# Mutating a minibinder against the Tir chaperone CesT

The starting design is a 63-residue minibinder with two helices, a short strand and a tail, set against the Tir chaperone protein (CesT) from Pseudovibrio. All structures and binding outcomes here are computed, and none is measured.

Target sequence: MDSNNLNFHHLMKDLMRQYLINEYEENEVYQVDVDGSLSMYFVGNERDYIKLLVRVDREAIHESLSDSSMLKLNLPDQSGHPIIVGQGDDDSVVLWSRIALSGLSLPDLLESVEALGSAASSITAQN

Starting design: SRERREKRRLARRLAVRILLAKRESREPPGEESEAVRALIALGASKGISLSLKRYKNYEEANI

Folding the sequences together gives this model.
Amino acid sequence: MDSNNLNFHHLMKDLMRQYLINEYEENEVYQVDVDGSLSMYFVGNERDYIKLLVRVDREAIHESLSDSSMLKLNLPDQSGHPIIVGQGDDDSVVLWSRIALSGLSLPDLLESVEALGSAASSITAQN
Amino acid sequence: SRERREKRRLARRLAVRILLAKRESREPPGEESEAVRALIALGASKGISLSLKRYKNYEEANI
């Protein structure tokens, strides 16, 4: 049966055009990388949802941040776009958001992109 | 070195600006596209680029 994730691909096509990436093929995951400085994954492997993920290498994390202080990012906030902090396989930190596609506009998606990128930047050392 | 740190800071600033450049935009008008194009060109002039990778499934992305 068709895994029907048309809303995901519609949004991703529009998003790619916003970043002036003119080539679009339907795939389950897209990775947008800005010169190795910020890399964000857009994941459509779950029907009716989009997941945004950013990996931050442990060595790039602010020296003053403990694991317990980063867990505070998992607390519900007032934005309605919760960000989840987890630990990846290589001691990396993964920040991610799971967002319902129903009723999701491109401006709403970009707001979540900004929130996730800002959270990732907030834990990254300023060196 | 100091230069490598400065380049990384600039890249992060440009990445955030590129990702946010369309936040205030309406439908994709030509003026909006030119603003994003100018940011990408500015980044490229400083050795900072944006790229896309695609993966057929989640497992291939190895996130």

The binder's strand, Leu50 to Tyr55, pairs backbone to backbone with the target strand running from Glu28 to Asp33. In the binder's tail, Tyr58 and Ala61 rest on target Val29. Along its first helix, Ala15 and Leu19 meet hydrophobic target residues, Lys22 lies against target Leu110, and Arg23 forms a salt bridge with target Glu114. Its second helix covers target Leu20. This design is the first running best, and each variant is built on the running best of the moment.

## 1. L19V

Note on L19V: predicted binding goes down. Binder Leu19 nestles among target Tyr19, Leu38 and Val113. The shorter valine may underfill this site, but the variant has no reliable pose to confirm that.

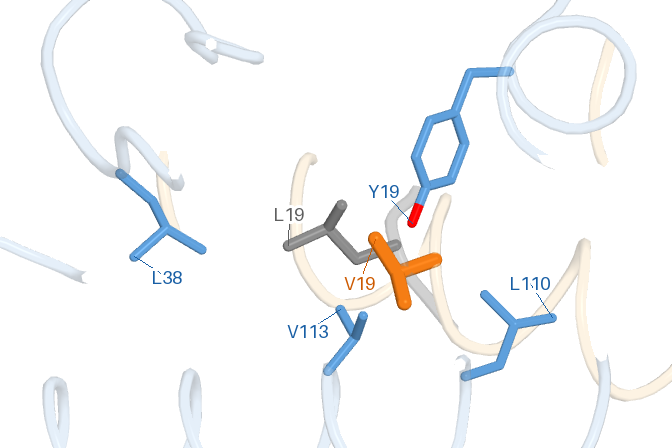
L19V laid onto the earlier design's pose, with the old side chain gray, the new one orange, and target Tyr19, Leu38, Leu110 and Val113 blue. Throughout, dashed lines are the polar contacts of just the one model drawn; the description keeps to bonds found in a majority of the models.

## 2. R23E and R54H

With the running best as the baseline, R23E with R54H lowers predicted affinity. Binder Arg23 pairs with target Glu114, while Arg54 on the strand lies against target Asn27 and Tyr30. Glutamate could repel Glu114, though the new pose is uncertain and either mutation may be responsible.

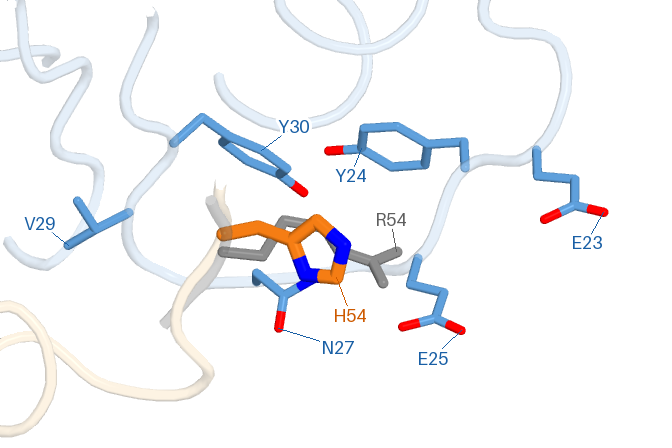
R54H with target Tyr24, Glu25, Asn27 and Tyr30.

## 3. N57I

The modelled interface for N57I is likely worse than that of the running best. Asn57, in the binder's tail, only grazes target Glu28 and Val29. With no dependable pose for the variant, the contacts leave the loss unexplained.

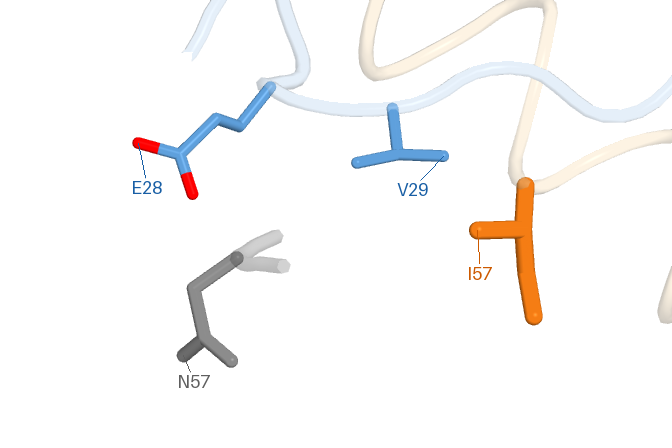
N57I laid onto the earlier design's pose, beside target Glu28 and Val29.

## 4. L19D and R23T

Once L19D and R23T are made, binding is expected to decrease relative to the running best. Aspartate would put a charge beside target Leu38 and Val113, and threonine cannot keep the salt bridge to target Glu114. Either cost is plausible, but the variant cannot be placed with confidence.

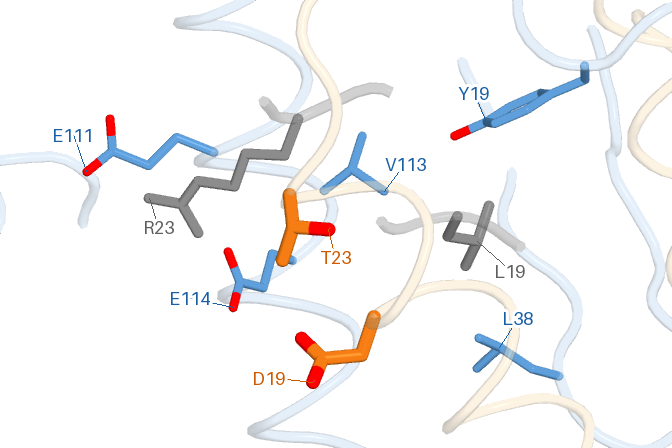
L19D and R23T laid onto the earlier design's pose, with target Tyr19, Leu38, Val113 and Glu114.

## 5. A11I and L50F

Predicted engagement of the target by the A11I and L50F variant persists about unchanged. Binder Ala11 skims target Val34 and Ser37, and binder Leu50 sits on target Val32. The added hydrophobic bulk yields no trustworthy pose, and neither mutation is kept.

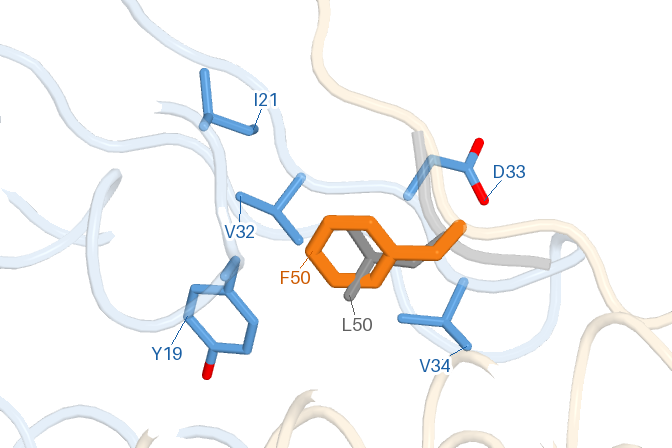
L50F with target Tyr19, Ile21, Val32 and Val34.

## 6. A15W

When A15W is introduced, the complex is predicted to be weaker. Ala15 on the binder's first helix fits against target Val34 and Leu38. Tryptophan may be too large for that space, although its placement is unresolved.

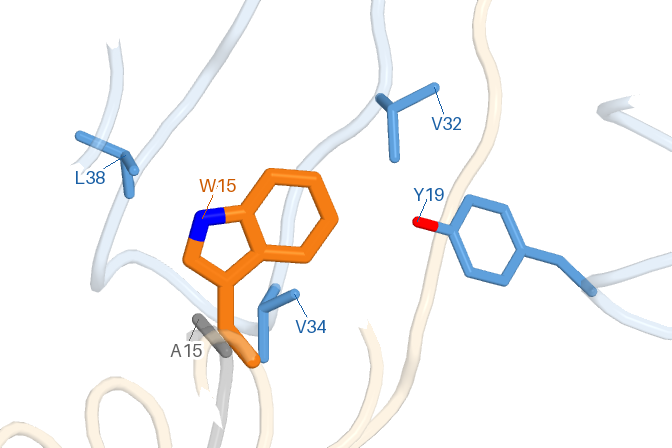
A15W with target Tyr19, Val32, Val34 and Leu38.

## 7. K22A

Note on K22A: predicted binding goes up sharply. Binder Lys22 lies against target Leu110, whereas Ala22 meets target Tyr30 in a shifted pose. Binder Ala15 moves from target Val34 to Val32, binder Val16 reaches target Leu110, and binder Arg12 trades a hydrogen bond to the backbone of target Ala125 for a salt bridge with Glu114. Binder Arg9 leaves target Asn127.

Removing a long, charged side chain probably lets the helix settle more closely onto the hydrophobic surface. This variant becomes the running best.

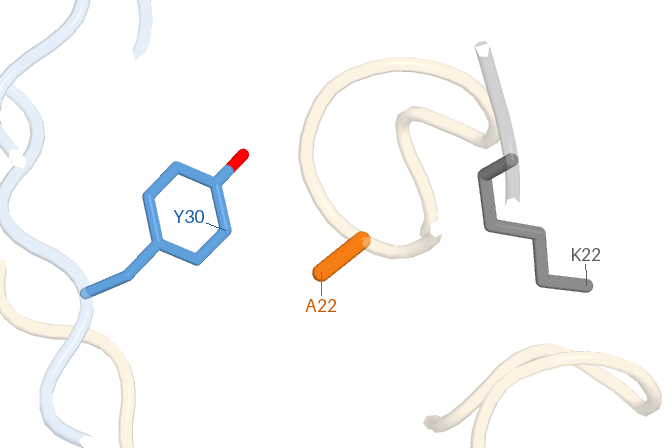
K22A beside target Tyr30, with the old binder laid onto the new pose.

## 8. R23A and R26G

Against the running best, R23A with R26G raises predicted affinity. In the shifted pose, binder Arg23 lies on target Tyr30 and no longer pairs with Glu114, and Ala23 only brushes that ring. Binder Arg26 has no stable partner, while Gly26 just reaches target Glu26.

Along the binder's strand, Lys53 gains a salt bridge to target Asp33, Tyr55 gains a backbone hydrogen bond to target Glu28, and Arg54 exchanges its salt bridge with Glu28 for contact with target Asn27. Trimming the arginines may help the strand seat, though their effects cannot be separated. Both mutations are carried forward.

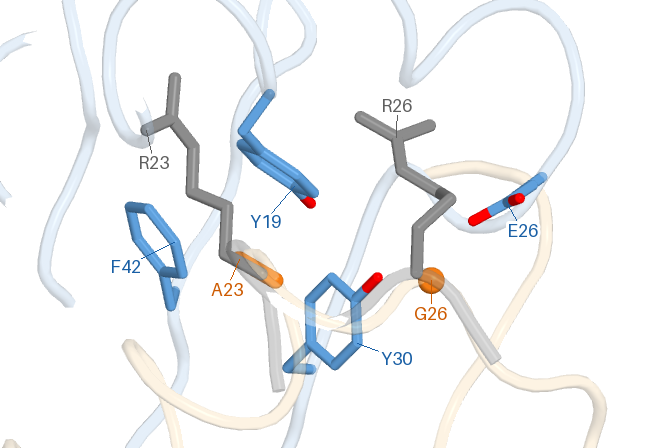
R23A and R26G with target Tyr19, Glu26, Tyr30 and Phe42, the old binder laid onto the new pose.

## 9. N57L

The computed interface for N57L is likely far worse than that of the running best. Unlike the lightly engaged asparagine, binder Leu57 presses on target Asn27 and Val29 and bonds to the Asn27 backbone. However, binder Tyr55 loses its backbone bond to target Glu28, and binder Tyr58 leaves target Val43. Taken with N57I, this suggests that a bulky hydrophobic residue here disturbs the neighbouring strand and tail.

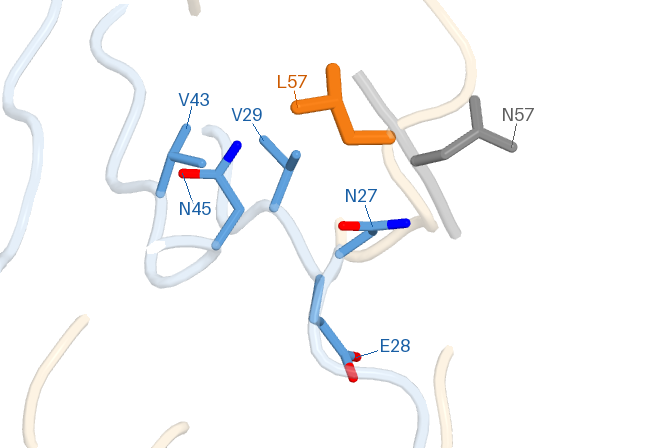
N57L with target Asn27, Glu28, Val29 and Val43.

## 10. A61F

With A61F in place, binding is expected to decrease. Phe61 in the binder's tail keeps alanine's contact with target Val29 and adds target Tyr41, but binder Glu59 now sits close to target Glu28. Repulsion between these acids may outweigh the extra packing.

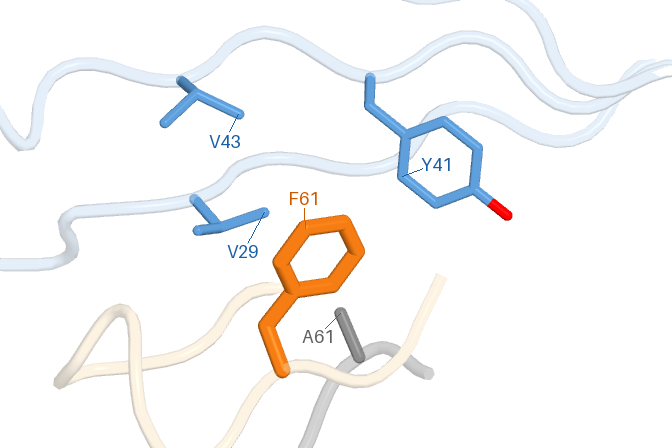
A61F with target Val29, Tyr41 and Val43.

## 11. L20Y

Modelled engagement of the target by the L20Y variant wanes. Binder Leu20 tucks among target Met12, Met16 and Leu109, while tyrosine contacts target Leu106 instead. The rigid ring and its polar hydroxyl probably suit that hydrophobic pocket less well.

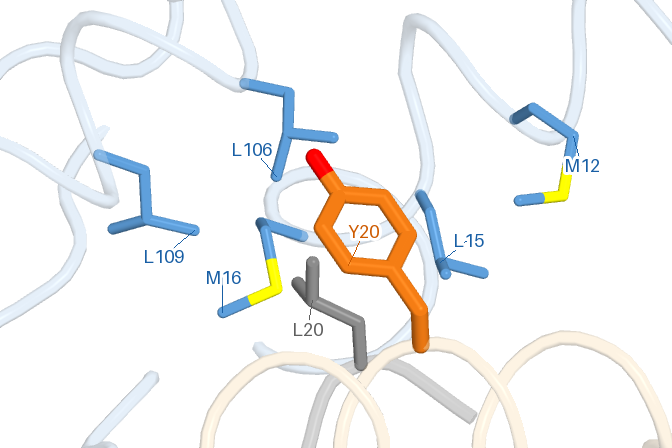
L20Y with target Met12, Met16, Leu106 and Leu109.

## 12. E24G and S49N

When E24G and S49N are introduced, the complex is predicted to be about as tight as before. Binder position 24 gives up packing against target Leu15, while binder Leu19 picks up target Gln31 and Met40, perhaps in compensation. Binder position 49 holds target Asp35 through its backbone, which serine and asparagine both supply. Neither mutation is kept.

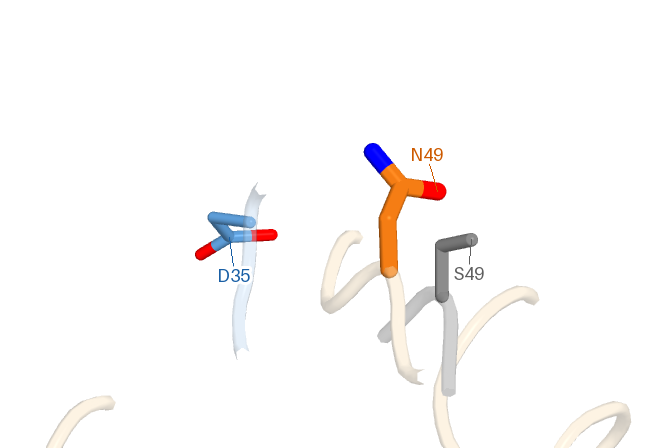
S49N with target Asp35.

## 13. R4E

Note on R4E: predicted binding goes down. Either residue at this early position in the binder's first helix makes only glancing contact with target Asn127. Further away, binder Arg54 loses target Asn27, and binder Tyr55 loses its backbone bond to target Glu28. The local contacts do not explain this, though an acidic target may disfavor the charge reversal.

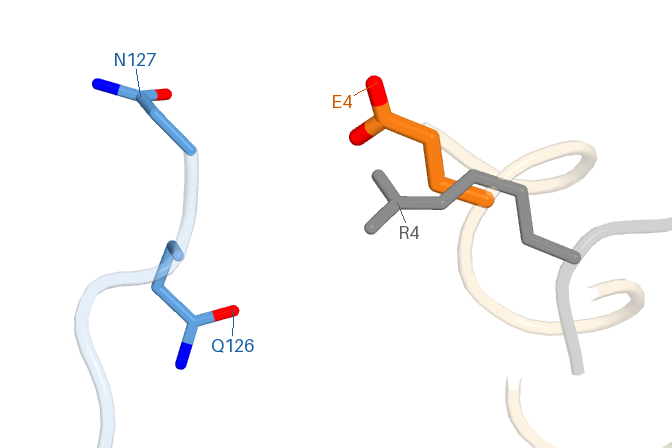
R4E with target Gln126 and Asn127.

## 14. L20S and Y55T

With the running best as the baseline, L20S with Y55T greatly lowers predicted affinity. Binder Ser20 lets go of target Met12, Met16 and Leu109. Binder Thr55 keeps the backbone pairing but lacks tyrosine's packing against target Val29 and Gln31 and its hydrogen bond to Gln31. The salt bridge from binder Lys53 to target Asp33 also disappears. Lost packing at either site could drive the drop.

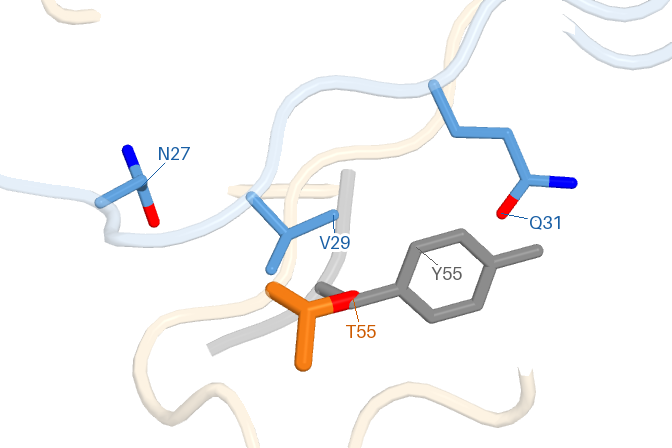
Y55T with target Asn27, Val29 and Gln31.

## 15. V16F and L19V

The modelled interface for V16F with L19V is likely better than that of the running best. Binder Phe16 retains target Leu109 and Leu110 but releases Val113, and binder Val19 retains target Tyr30 and Phe42 but releases Val32. Binder Arg12 gains hydrogen bonds to target Ser121 and the Gly117 backbone, and binder Arg13 forms a salt bridge with target Glu114.

The larger and smaller side chains may complement each other on this helix face. L19V alone fares worse in the starting design, but both the pose and its neighbours differ here, so neither mutation earns sole credit. Both join the running best.

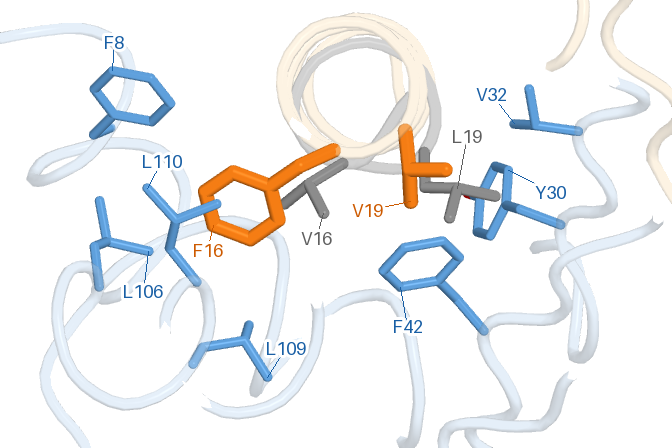
V16F and L19V with target Tyr30, Val32, Phe42, Leu109 and Leu110.

## 16. R54K and A61E

Once R54K and A61E are made, binding is expected to decrease. Binder Lys54 keeps target Tyr30 but swaps Asn27 for Glu28, binder Glu61 comes away from target Val29, and binder Tyr55 loses its backbone bond to Glu28. A charge plausibly suits the Val29 surface poorly, although the change at position 54 may also contribute.

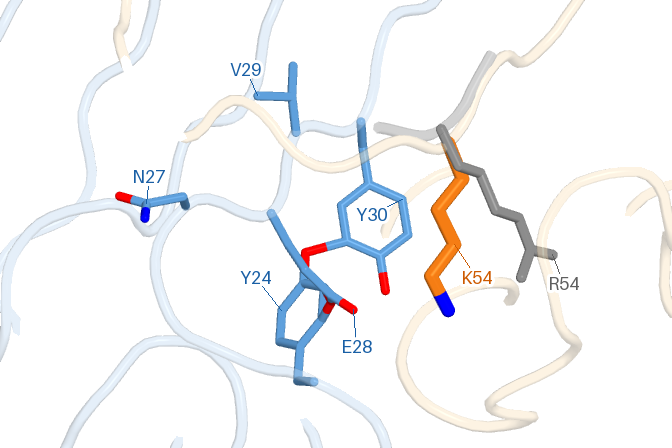
R54K with target Asn27, Glu28, Val29 and Tyr30.

## 17. K56R

Predicted engagement of the target by the K56R variant stays about level. Binder Arg56 preserves the backbone bond to target Glu28 but drops lysine's salt bridge with target Glu25, which suggests that this bridge adds little. The mutation is not kept.

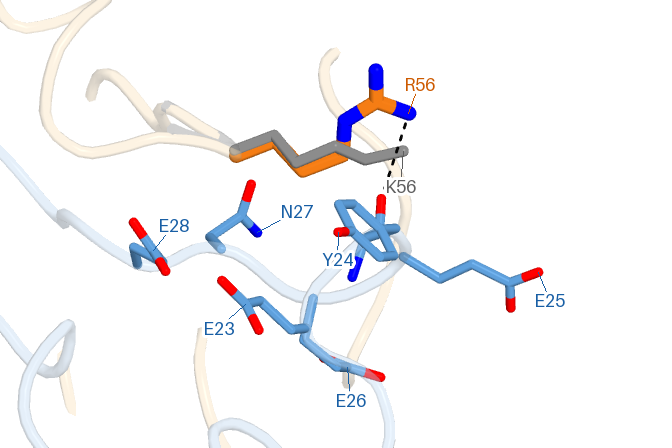
K56R with target Glu25, Glu26, Asn27 and Glu28.

## The best design

Variant 15 is the best overall. It carries V16F, L19V, K22A, R23A and R26G, and its predicted binding is far better than that of the starting design, with a confidently modelled interface.

Final design: SRERREKRRLARRLAFRIVLAAAESGEPPGEESEAVRALIALGASKGISLSLKRYKNYEEANI

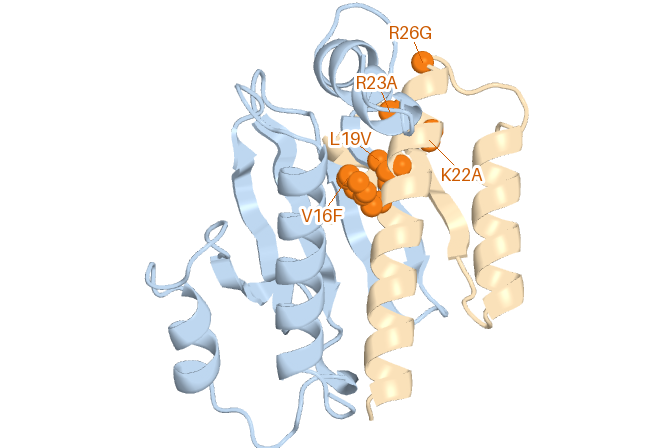
The whole final complex, with the target pale blue, the binder pale orange and the side chains that differ from the start as orange spheres.

## What this target wants from a binder

The predictions favor a binder strand that, with its flanking residues, pairs along target Glu28 to Asp35. Side chains reinforce that pairing: binder Tyr55 covers target Val29 and Gln31, binder Lys53 meets target Asp33, and binder Arg54 lies on target Asn27 and Tyr30. Binder positions 49 and 56, which bond through the backbone, tolerate conservative changes.

They also favor a closely fitted hydrophobic face on the binder's first helix, with Phe16 and Val19 together, leucine at 20, and alanines at 15, 22 and 23. The small residue at 22, facing target Tyr30, has the clearest individual support. Binder arginines at 8, 9, 12 and 13 supply polar contacts around target Glu114 and Ser121.

The predictions disfavor bulky hydrophobic residues at binder positions 15, 57 and 61, lysine at 22, tyrosine at 20 and glutamate at 4. Paired mutations also caution against acids at 19, 23 and 61, and against small polar residues at 20 and 55. An added contact appears worthwhile only when the strand and tail stay well seated.